# Antibody Fv variants against a colicin D immunity protein domain

A histidine sits on a loop of the target, near a helix that carries both glutamates and hydrophobic side chains. The target is a colicin D immunity protein domain-containing protein from the Chryseobacterium group, and the binder is an antibody Fv. All structures and binding outcomes here come from computation, and none has been measured.

Target sequence: MNITRRELINICNRFLDDKISKEEIIHFATSVMFDDEDKYECEDEIVEEILAQWDNVHTQSKINTNSIKLLRNALLKMEL

Starting Fv: VH: EVKLLESGPGLVAPSESLSITCTISGFPLIFASVSWIRQPPGKGLEWLGVILMGDLTLFNSLFKSRLSITRDNSKSQVFLEMDSLQTDDTAMYYCAKIRWRKDMDYWGQGTSVTVSS VL: EIVMTQSPKFMSTSIGDRVNITCKATQNVGDDLTWYQQKPGQSPQALIFLASKRETGVPARFTGSGSGTDFTLTINNVKSEDLADYFCLQLDDFILTFGSGTKLEIK

This is the structural model for those sequences.
């Protein structure tokens, strides 16, 4: 599965709609960063950096409504 | 193309404060981790600290009491503040973008800071 | 705090030689170890990341090996343009630490 900016926007929207938790975001990021079975591809440096920071124990406290909204909005502007 | 550029005062008197600005282009700062490193003349590299997503900062414990790192995402600028400079703080100061668990892939060219009376 | 002990501090070598530079960490860092080259008057440039993976454009004569606490940068067939300082860096989630550096001189 190729992890794109659109996939991250979808994840952000699901978090903002209370469909997934902070822990589910972290689990997804860890699964992509430690992809033992080559299930994921990530060719975009912005996507890779966001996933790495979601996987970082120091930045996980910043996975909240305000921060995810800002991040999603920044991704949307780049897609346009 | 990602670029980083440091801008600092050049000369600082002892006991005064240092302010250096790092401007990043080609990569949105909101997604980046930016590290500060210095190199005294003829010596090795010293990591000072980093600013992460959500404005979280981590510092080298040797410098923590004197350092502040902040940023302005709308201007793509990271700010290093260091208090109470002495002559042994004379160094080349760099900012660098981190790729976590890989490297610091983009470095500025550095700005020279001399602490002298 | 993780301390990186780098050896040797200084090495003089000849063109065509094989050079080994080592870094030893006080704690297990897995493979989160990067080697940098700093040519005179320049900013550092990454050579090897994740202990053994070459950055794009880095010649195959540069190889990295090791894991955990003991790491080696090997330069095979040394060339005149390899005159530089070499540093290791550990990239733990919390604190980043550089090795003390190795000055490579070509005689």
């Amino acid at each position: 599965m190729n992890i794109t900016r659109r996939e991250l926007i979808n994840i952000c929207n699901r978090f903002l709609d209370d469909k997934i938790s902070k822990e589910e975001i972290i689990h997804f990021a860890t699964s992509v960063m430690f992809d033992d079975e080559d299930k994921y591809e990530c060719e975009d440096e912005i996507v890779e950096e966001i996933l790495a920071q979601w996987d970082n124990v120091h930045t996980q406290s910043k996975i909240n409504t305000n921060s995810i909204k800002l991040l999603r909005n920044a991704l949307l502007k780049m897609e346009l | 193309e990602v670029k980083l550029l440091e801008s600092g005062p050049g000369l600082v008197a002892p006991s005064e404060s240092l302010s250096i600005t790092c401007t990043i282009s080609g990569f949105p700062l909101i997604f980046a981790s930016v590290s500060w490193i210095r190199q005294p003349p003829g010596k090795g590299l010293e990591w000072l600290g980093v600013i992460l997503m959500g404005d979280l900062t981590l510092f080298n414990s040797l410098f923590k009491s004197r350092l502040s790192i902040t940023r302005d995402n709308s201007k793509s600028q990271v700010f290093l503040e260091m208090d109470s400079l002495q002559t042994d703080d004379t160094a080349m100061y760099y900012c660098a973008k981190i790729r976590w668990r890989k490297d610091m892939d983009y470095w500025g060219q550095g700005t020279s800071v001399t602490v002298s009376s | 705090e993780i301390v990186m002990t780098q050896s040797p501090k200084f090495m003089s070598t000849s063109i065509g030689d094989r050079v080994n530079i080592t870094c030893k960490a006080t704690q297990n860092v897995g493979d989160d170890l990067t080697w940098y080259q700093q040519k005179p008057g320049q900013s550092p440039q990454a050579l090897i990341f994740l202990a053994s993976k070459r950055e794009t454009g880095v010649p195959a004569r540069f190889t990295g090996s090791g894991s955990g606490t003991d790491f080696t940068l090997t330069i095979n067939n040394v060339k005149s343009e390899d005159l530089a300082d070499y540093f290791c860096l550990q990239l733990d989630d919390f604190i980043l630490t550089f090795g003390s550096g190795t000055k490579l001189e070509i005689k």

Numbering is sequential along each chain. Each variant is built on and compared with the template, the best design up to that point.

## 1. Heavy-chain Ile30→Tyr + Phe31→Leu

Heavy-chain Ile30 only grazes target Leu70 and Ala74. Phe31 lies in a hydrophobic patch formed by target Ile46, Ile50, Leu71, Ala74, Leu75 and Met78, and its backbone hydrogen-bonds to target Gln53. Compared with the template, the variant shows a predicted loss of affinity. No reliable complex emerges, so the cause is unclear and neither mutation can be singled out.

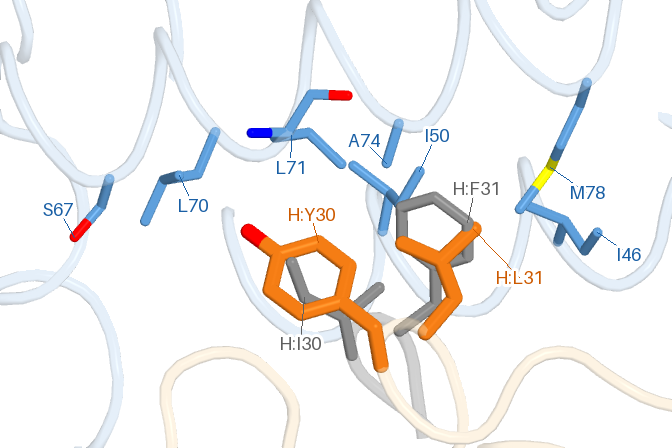
Heavy-chain Ile30→Tyr + Phe31→Leu near target Ile46, Ile50, Leu71 and Ala74, with old side chains gray, new ones orange and target residues blue. Each close-up shows one of several predicted models, with close polar atoms joined by dashes; only those that persist from model to model count as bonds in the text.

## 2. Heavy-chain Gly54→Thr + Leu58→Lys

Heavy-chain Gly54 lightly touches target Lys62, and Leu58 rests against target His58. The computed result is a regression from the template. The binding mode is uncertain, leaving no contacts to interpret, although added positive charge near target Lys62 could be unfavorable.

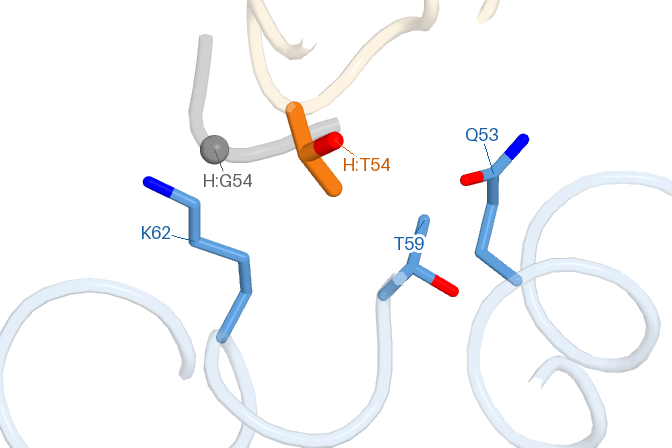
Heavy-chain Gly54→Thr with target Gln53, Thr59 and Lys62.

## 3. Heavy-chain Gly54→Asp + light-chain Phe94→Leu

Heavy-chain Gly54 is at the edge of target Lys62, while light-chain Phe94 packs against target His58. The mutations are predicted to weaken the interaction. The model settles on no dependable pose. Losing the aromatic ring beside the histidine may contribute, but this is untested.

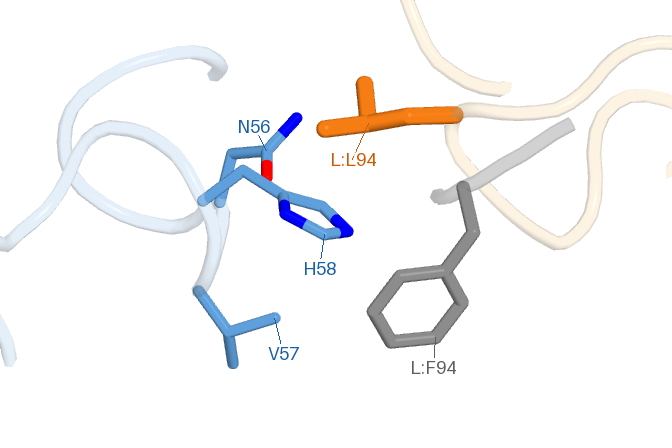
Light-chain Phe94→Leu, laid onto the template's pose, with target Asn56, Val57 and His58.

## 4. Heavy-chain Leu56→Ser + Trp100→Tyr

Heavy-chain Leu56 covers target His58 and Thr59, and Trp100 skims target Glu49, Ala52, Gln53 and Asn56. The modelled variant seems no different as a binder. Ser56 hydrogen-bonds to the backbone of target His58, and Tyr100 remains peripheral. Heavy-chain Lys97 gains a salt bridge to target Glu45 as Lys102 loses its bridge to target Glu48, so gains and losses may cancel.

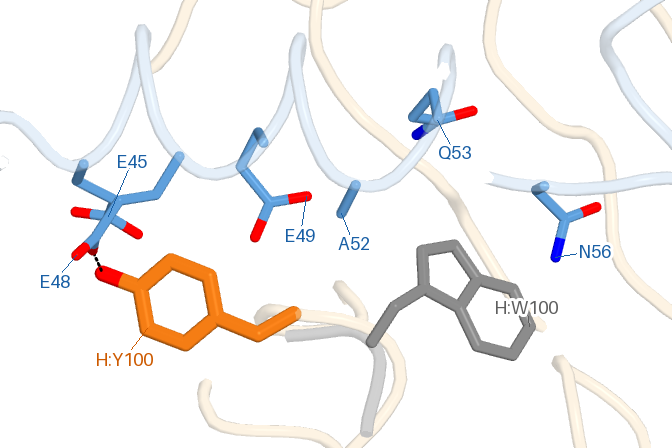
Heavy-chain Trp100→Tyr with target Glu49, Ala52, Gln53 and Asn56.

## 5. Heavy-chain Phe31→Val + Trp100→Asn

Heavy-chain Phe31 spans the hydrophobic patch, whereas Trp100 has only slight contact around target Ala52. The variant is predicted to be on par with the template. Val31 packs only against target Ile50 but keeps the backbone bond to Gln53. Asn100 hydrogen-bonds to target Glu48, heavy-chain Met53 reaches target Leu71, and light-chain Asp93 bonds to target Asn56. These additions may offset the missing ring.

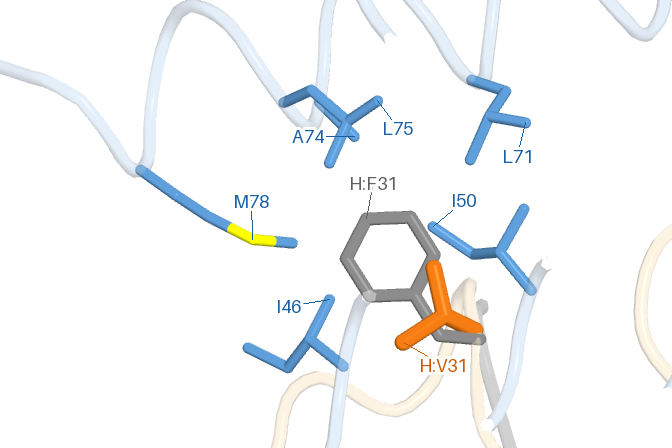
Heavy-chain Phe31→Val with target Ile46, Ile50, Leu71 and Met78.

## 6. Heavy-chain Leu56→Tyr + Leu58→Val

Both heavy-chain leucines lean on target His58, and Leu56 also meets Thr59. The target is expected to be bound about as well as by the template. Tyr56 preserves the packing and adds a hydrogen bond to the histidine, while the shorter Val58 makes no stable contact. The trade appears even.

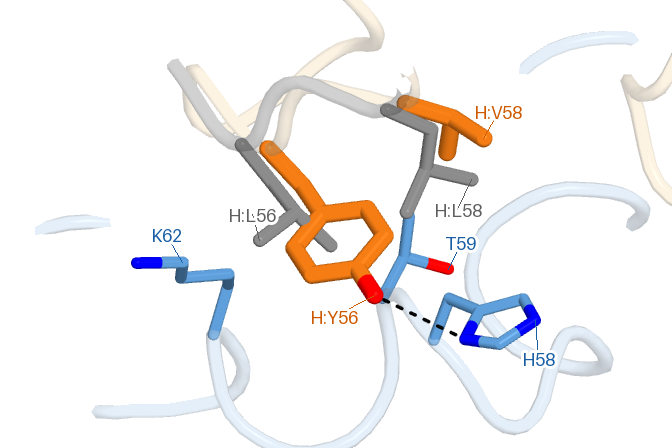
Heavy-chain Leu56→Tyr + Leu58→Val with target His58, Thr59 and Lys62.

## 7. Heavy-chain Ala32→Asn + Gly54→Trp

Heavy-chain Ala32 brushes target Glu49 and Gln53, and Gly54 brushes target Lys62. Predicted affinity is essentially unchanged. Asn32 stays marginal, but Trp54 lies against target Gln53 and Lys62, so a large side chain can fit here. Heavy-chain Phe27 loses target Glu45 and Ile46, and Pro28 loses target Met78, which may offset the new packing.

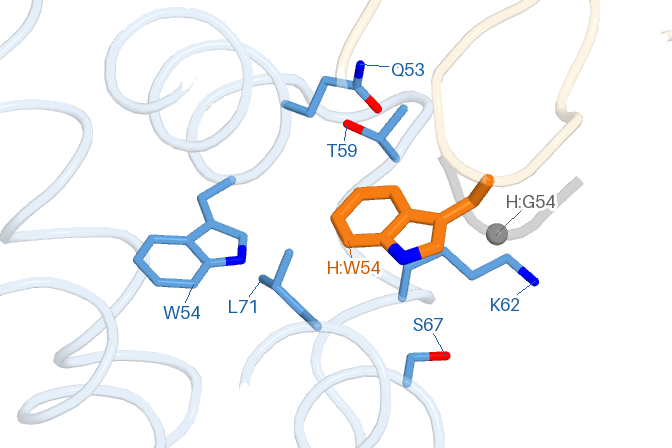
Heavy-chain Gly54→Trp with target Gln53, Thr59 and Lys62.

## 8. Heavy-chain Ile30→Arg + light-chain Asp93→Gly

Heavy-chain Ile30 makes faint contact with target Leu70 and Ala74, as light-chain Asp93 does with target His58. The computed result is a large improvement, and this variant becomes the template.

The new residues' own contacts do not explain it: Arg30 only grazes target Ala74, and Gly93 only grazes target Asn56. Elsewhere, heavy-chain Ser33 and Gly54 gain backbone hydrogen bonds to target Glu49 and Lys62, respectively, and Leu52 packs against target Gln53, while a few other contacts lapse. Both mutations make the Fv more positive, which may suit this acidic target, but their contributions cannot be separated.

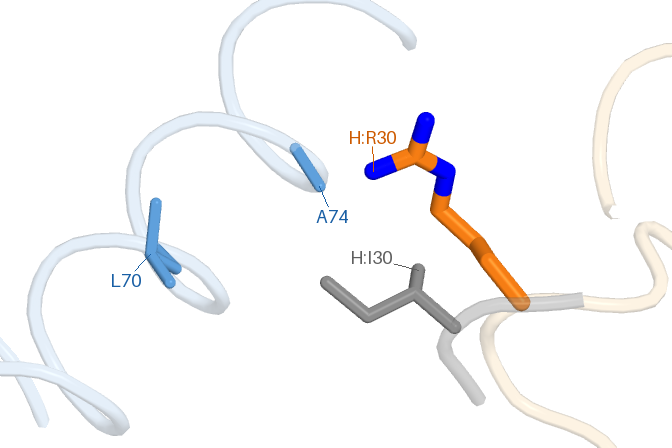
Heavy-chain Ile30→Arg with target Leu70 and Ala74.

## 9. Heavy-chain Ala32→Gly + Arg101→Ile

Heavy-chain Ala32 is just in reach of target Glu49 and Gln53. Arg101 packs against target Met33 and Phe34 and hydrogen-bonds to the Met33 backbone. The modelled interaction becomes much weaker, with no reliable pose. An isoleucine side chain cannot donate that bond, and glycine may loosen CDR-H1; either could contribute.

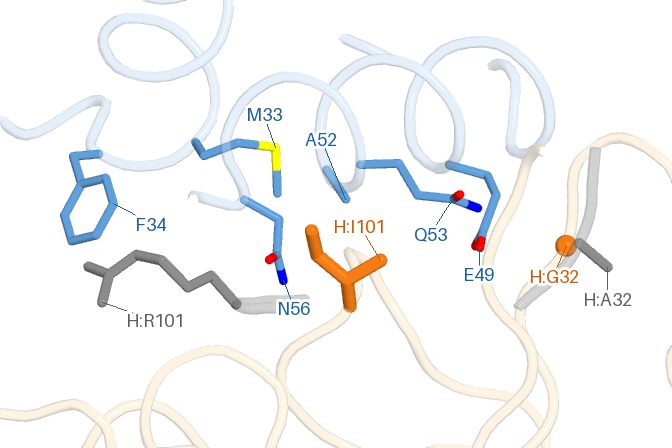
Heavy-chain Ala32→Gly + Arg101→Ile, laid onto the template's pose, with target Met33, Phe34, Glu49 and Gln53.

## 10. Heavy-chain Ser33→Arg + Leu56→Gln

Heavy-chain Ser33 hydrogen-bonds to target Glu49 through side chain and backbone, and Leu56 rests on target Thr59. In the model, the variant appears to be a weaker binder. Arg33 forms a salt bridge with target Glu49, and Gln56 bonds to the backbone of target His58. However, heavy-chain Leu52 leaves target Gln53 and Gly54 loses its bond to target Lys62, suggesting that the bulky arginine disturbs its neighbors.

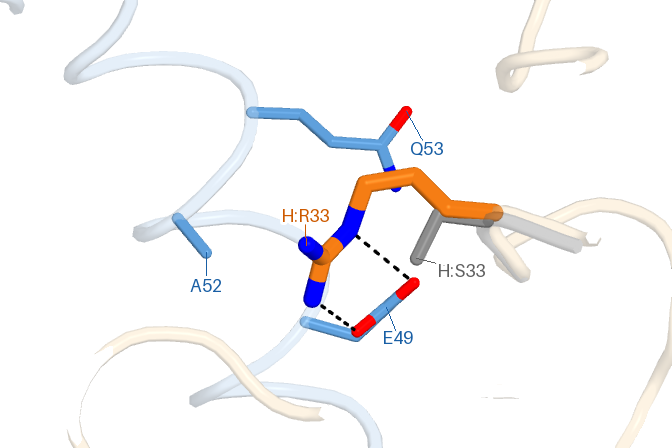
Heavy-chain Ser33→Arg with target Glu49, Ala52 and Gln53.

## 11. Heavy-chain Arg99→Ser + Arg101→Val

Heavy-chain Arg99 forms salt bridges with target Glu45 and Glu48, and Arg101 engages target Met33 and Phe34. The variant is predicted to be a far poorer binder. No credible complex is obtained. Stripping these positive charges from CDR-H3, which faces the acidic helix, is a plausible cause.

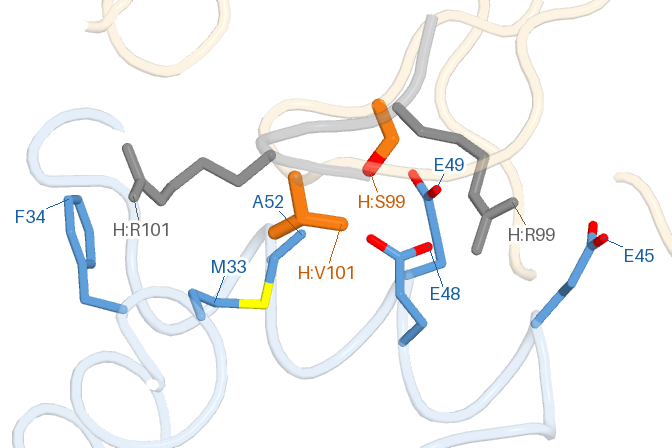
Heavy-chain Arg99→Ser + Arg101→Val, laid onto the template's pose, with target Met33, Phe34, Glu45 and Glu48.

## 12. Heavy-chain Phe31→Trp + Trp100→Arg

Heavy-chain Phe31 occupies the hydrophobic patch. In this template, Trp100 packs against target Met33, Phe34 and Ala52 and hydrogen-bonds to Asp55. The target is expected to be bound much less well. Trp31 misses target Ile50 and Leu75, while Arg100 gains a salt bridge to target Asp55 but loses Ala52. Heavy-chain Arg101 also gives up target Phe34 and shifts its hydrogen bond to the Val32 backbone. Poorer packing probably outweighs the new charge pair.

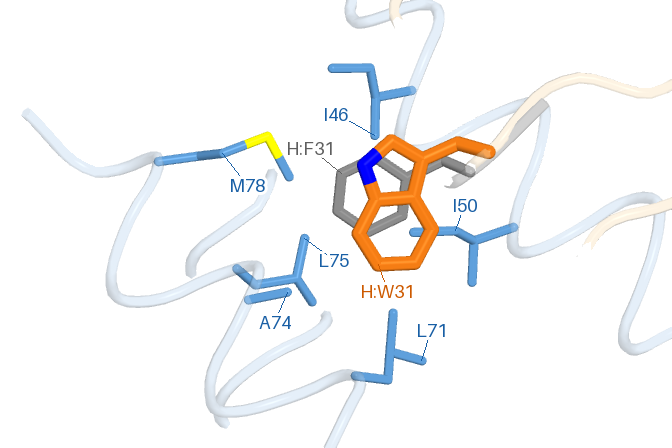
Heavy-chain Phe31→Trp with target Ile46, Ile50, Leu71 and Leu75.

## 13. Heavy-chain Leu52→Phe + Leu56→Glu

Heavy-chain Leu52 contacts target Gln53 and Thr59, and Leu56 contacts target Thr59. The variant shows a predicted gain in affinity and becomes the template. Phe52 extends the packing to target His58. Glu56 keeps target Thr59 and forms a salt bridge with Lys62, and heavy-chain Ser33 regains a hydrogen bond to target Gln53. A ring beside the histidine and an acid beside the lysine both make chemical sense, though neither is tested alone.

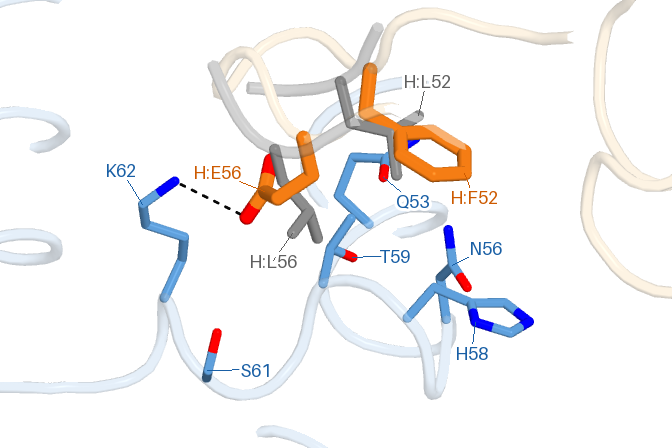
Heavy-chain Leu52→Phe + Leu56→Glu with target Gln53, His58, Thr59 and Lys62.

## 14. Heavy-chain Gly54→Asn + Arg101→Lys

The backbone of heavy-chain Gly54 hydrogen-bonds to target Lys62, while Arg101 bonds to the backbone of target Met33 and lies against Phe34. The computed result is a large regression. Asn54 touches target Lys62 without the hydrogen bond, and Lys101 scarcely reaches target Met33. Lysine retains the charge, so arginine's reach and broad guanidinium group may be what this position needs, although Asn54 could share responsibility.

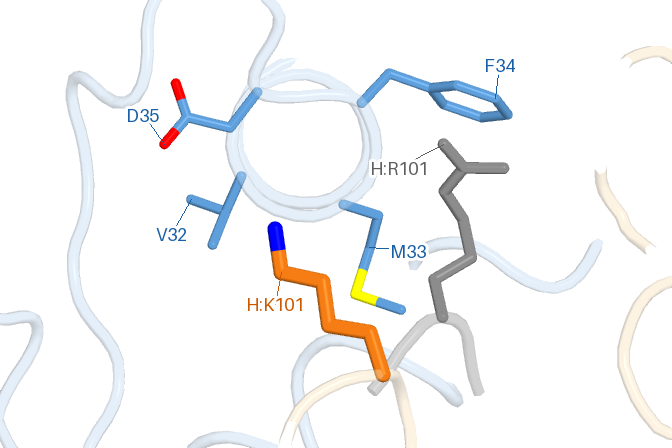
Heavy-chain Arg101→Lys with target Val32, Met33, Phe34 and Asp35.

## 15. Heavy-chain Phe27→Pro + Phe52→Leu

Heavy-chain Phe27 lies on target Glu45 and Ile46, and Phe52 on target Gln53, His58 and Thr59. The mutations are predicted to make the interaction much weaker. Pro27 keeps only target Ile46, Leu52 makes only glancing contacts, and heavy-chain Phe31 loses target Ile50. Removing both rings probably loosens the fit of CDR-H1 and CDR-H2 together.

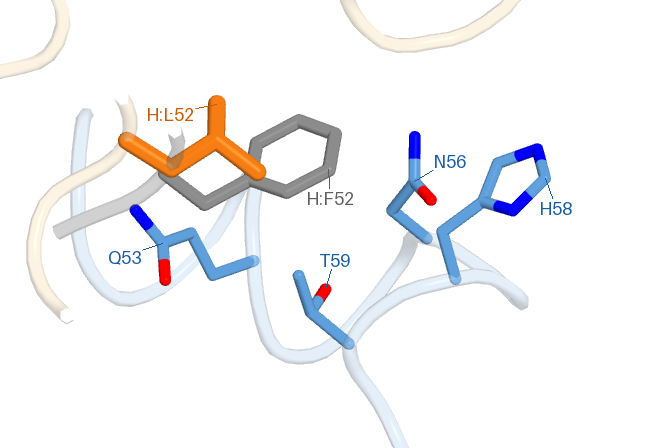
Heavy-chain Phe52→Leu with target Gln53, His58 and Thr59.

## 16. Heavy-chain Glu56→Asp + Arg101→Trp

Heavy-chain Glu56 touches target Thr59 and pairs with Lys62, and Arg101 holds target Met33 and Phe34. The modelled variant appears to be a far weaker binder, and its pose is unresolved. Aspartate may be too short for the salt bridge, and tryptophan lacks arginine's charge and flexibility, but neither explanation can be confirmed.

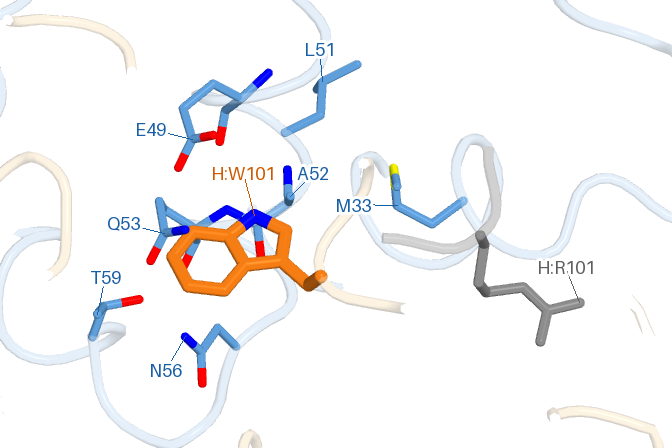
Heavy-chain Arg101→Trp, laid onto the template's pose, with target Met33, Glu49, Ala52 and Gln53.

## 17. Heavy-chain Ser33→Arg + Leu58→Ile

Heavy-chain Ser33 hydrogen-bonds to target Glu49 and Gln53, and Leu58 sits against target His58. Predictions make this a poorer binder than the template. Ile58 keeps its contact, and Arg33 again forms a salt bridge with target Glu49. Heavy-chain Phe52 loses target His58, and Glu56 loses target Thr59. As in variant 10, the arginine seems to gain its bridge at the expense of CDR-H2 contacts.

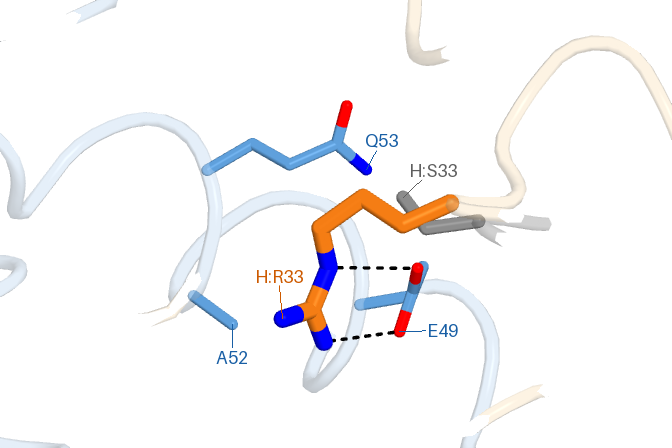
Heavy-chain Ser33→Arg with target Glu49, Ala52 and Gln53.

## 18. Heavy-chain Phe27→Arg + light-chain Phe94→Trp

Heavy-chain Phe27 packs against target Glu45 and Ile46, and light-chain Phe94 against target Ala52. The target is expected to be bound far more weakly. Arg27 adds a salt bridge to target Glu45, and Trp94 moves to target Asn56 and His58. Heavy-chain Pro28, Phe52 and Arg99 lose packing with target Ile46, His58 and Glu45, respectively. The new residues may compete with existing contacts, though the size of the loss is not fully explained.

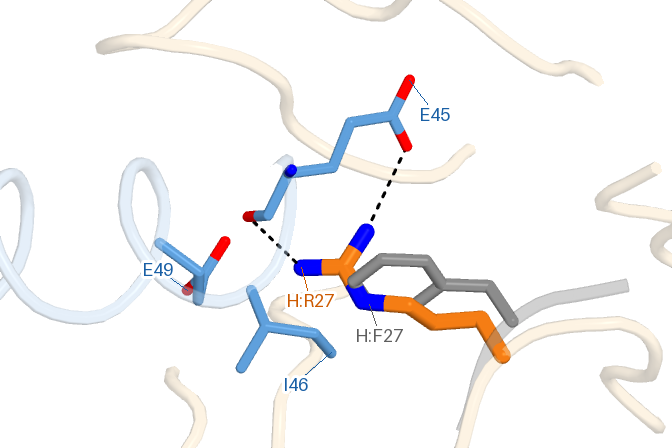
Heavy-chain Phe27→Arg with target Glu45, Ile46 and Glu49.

## The final design and what the target favors

The best design is variant 13, carrying heavy-chain Ile30→Arg + Leu52→Phe + Leu56→Glu and light-chain Asp93→Gly. It is predicted to bind far better than the starting Fv, and its interface is modelled with confidence.

Final Fv: VH: EVKLLESGPGLVAPSESLSITCTISGFPLRFASVSWIRQPPGKGLEWLGVIFMGDETLFNSLFKSRLSITRDNSKSQVFLEMDSLQTDDTAMYYCAKIRWRKDMDYWGQGTSVTVSS VL: EIVMTQSPKFMSTSIGDRVNITCKATQNVGDDLTWYQQKPGQSPQALIFLASKRETGVPARFTGSGSGTDFTLTINNVKSEDLADYFCLQLDGFILTFGSGTKLEIK

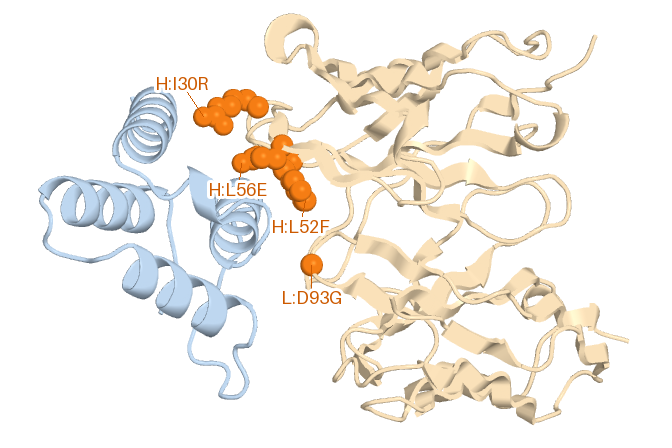
The final complex, with the target in pale blue, the binder in pale orange and side chains that differ from the start as orange spheres.

The predictions favor hydrophobic packing around target Ile46, supplied by heavy-chain Phe27, Pro28 and Phe31. Phe31 covers the patch running to target Met78, although valine is tolerated alongside Asn100. Target Glu45 and Glu48 call for positive charge from heavy-chain Lys97 and Arg99, while target Glu49 and Gln53 suit the small, hydrogen-bonding heavy-chain Ser33.

Target Met33 and Phe34 are best served by heavy-chain Trp100 and Arg101; every variant replacing Arg101 is predicted to be far worse, though each carries a second mutation. Around target His58, Thr59 and Lys62, the favored heavy-chain residues are an aromatic at 52, glycine at 54, glutamate at 56 and an aliphatic side chain at 58. Heavy-chain Arg30 and light-chain Gly93 are worth keeping together despite their slight contact.

The predictions argue against removing the CDR-H3 arginines, replacing heavy-chain Phe27 or enlarging heavy-chain Ser33 to arginine. They also caution against adding a salt bridge wherever an acid is in reach: arginines at heavy-chain 27, 33 and 100 each form one, yet those variants lose neighboring packing and predicted affinity.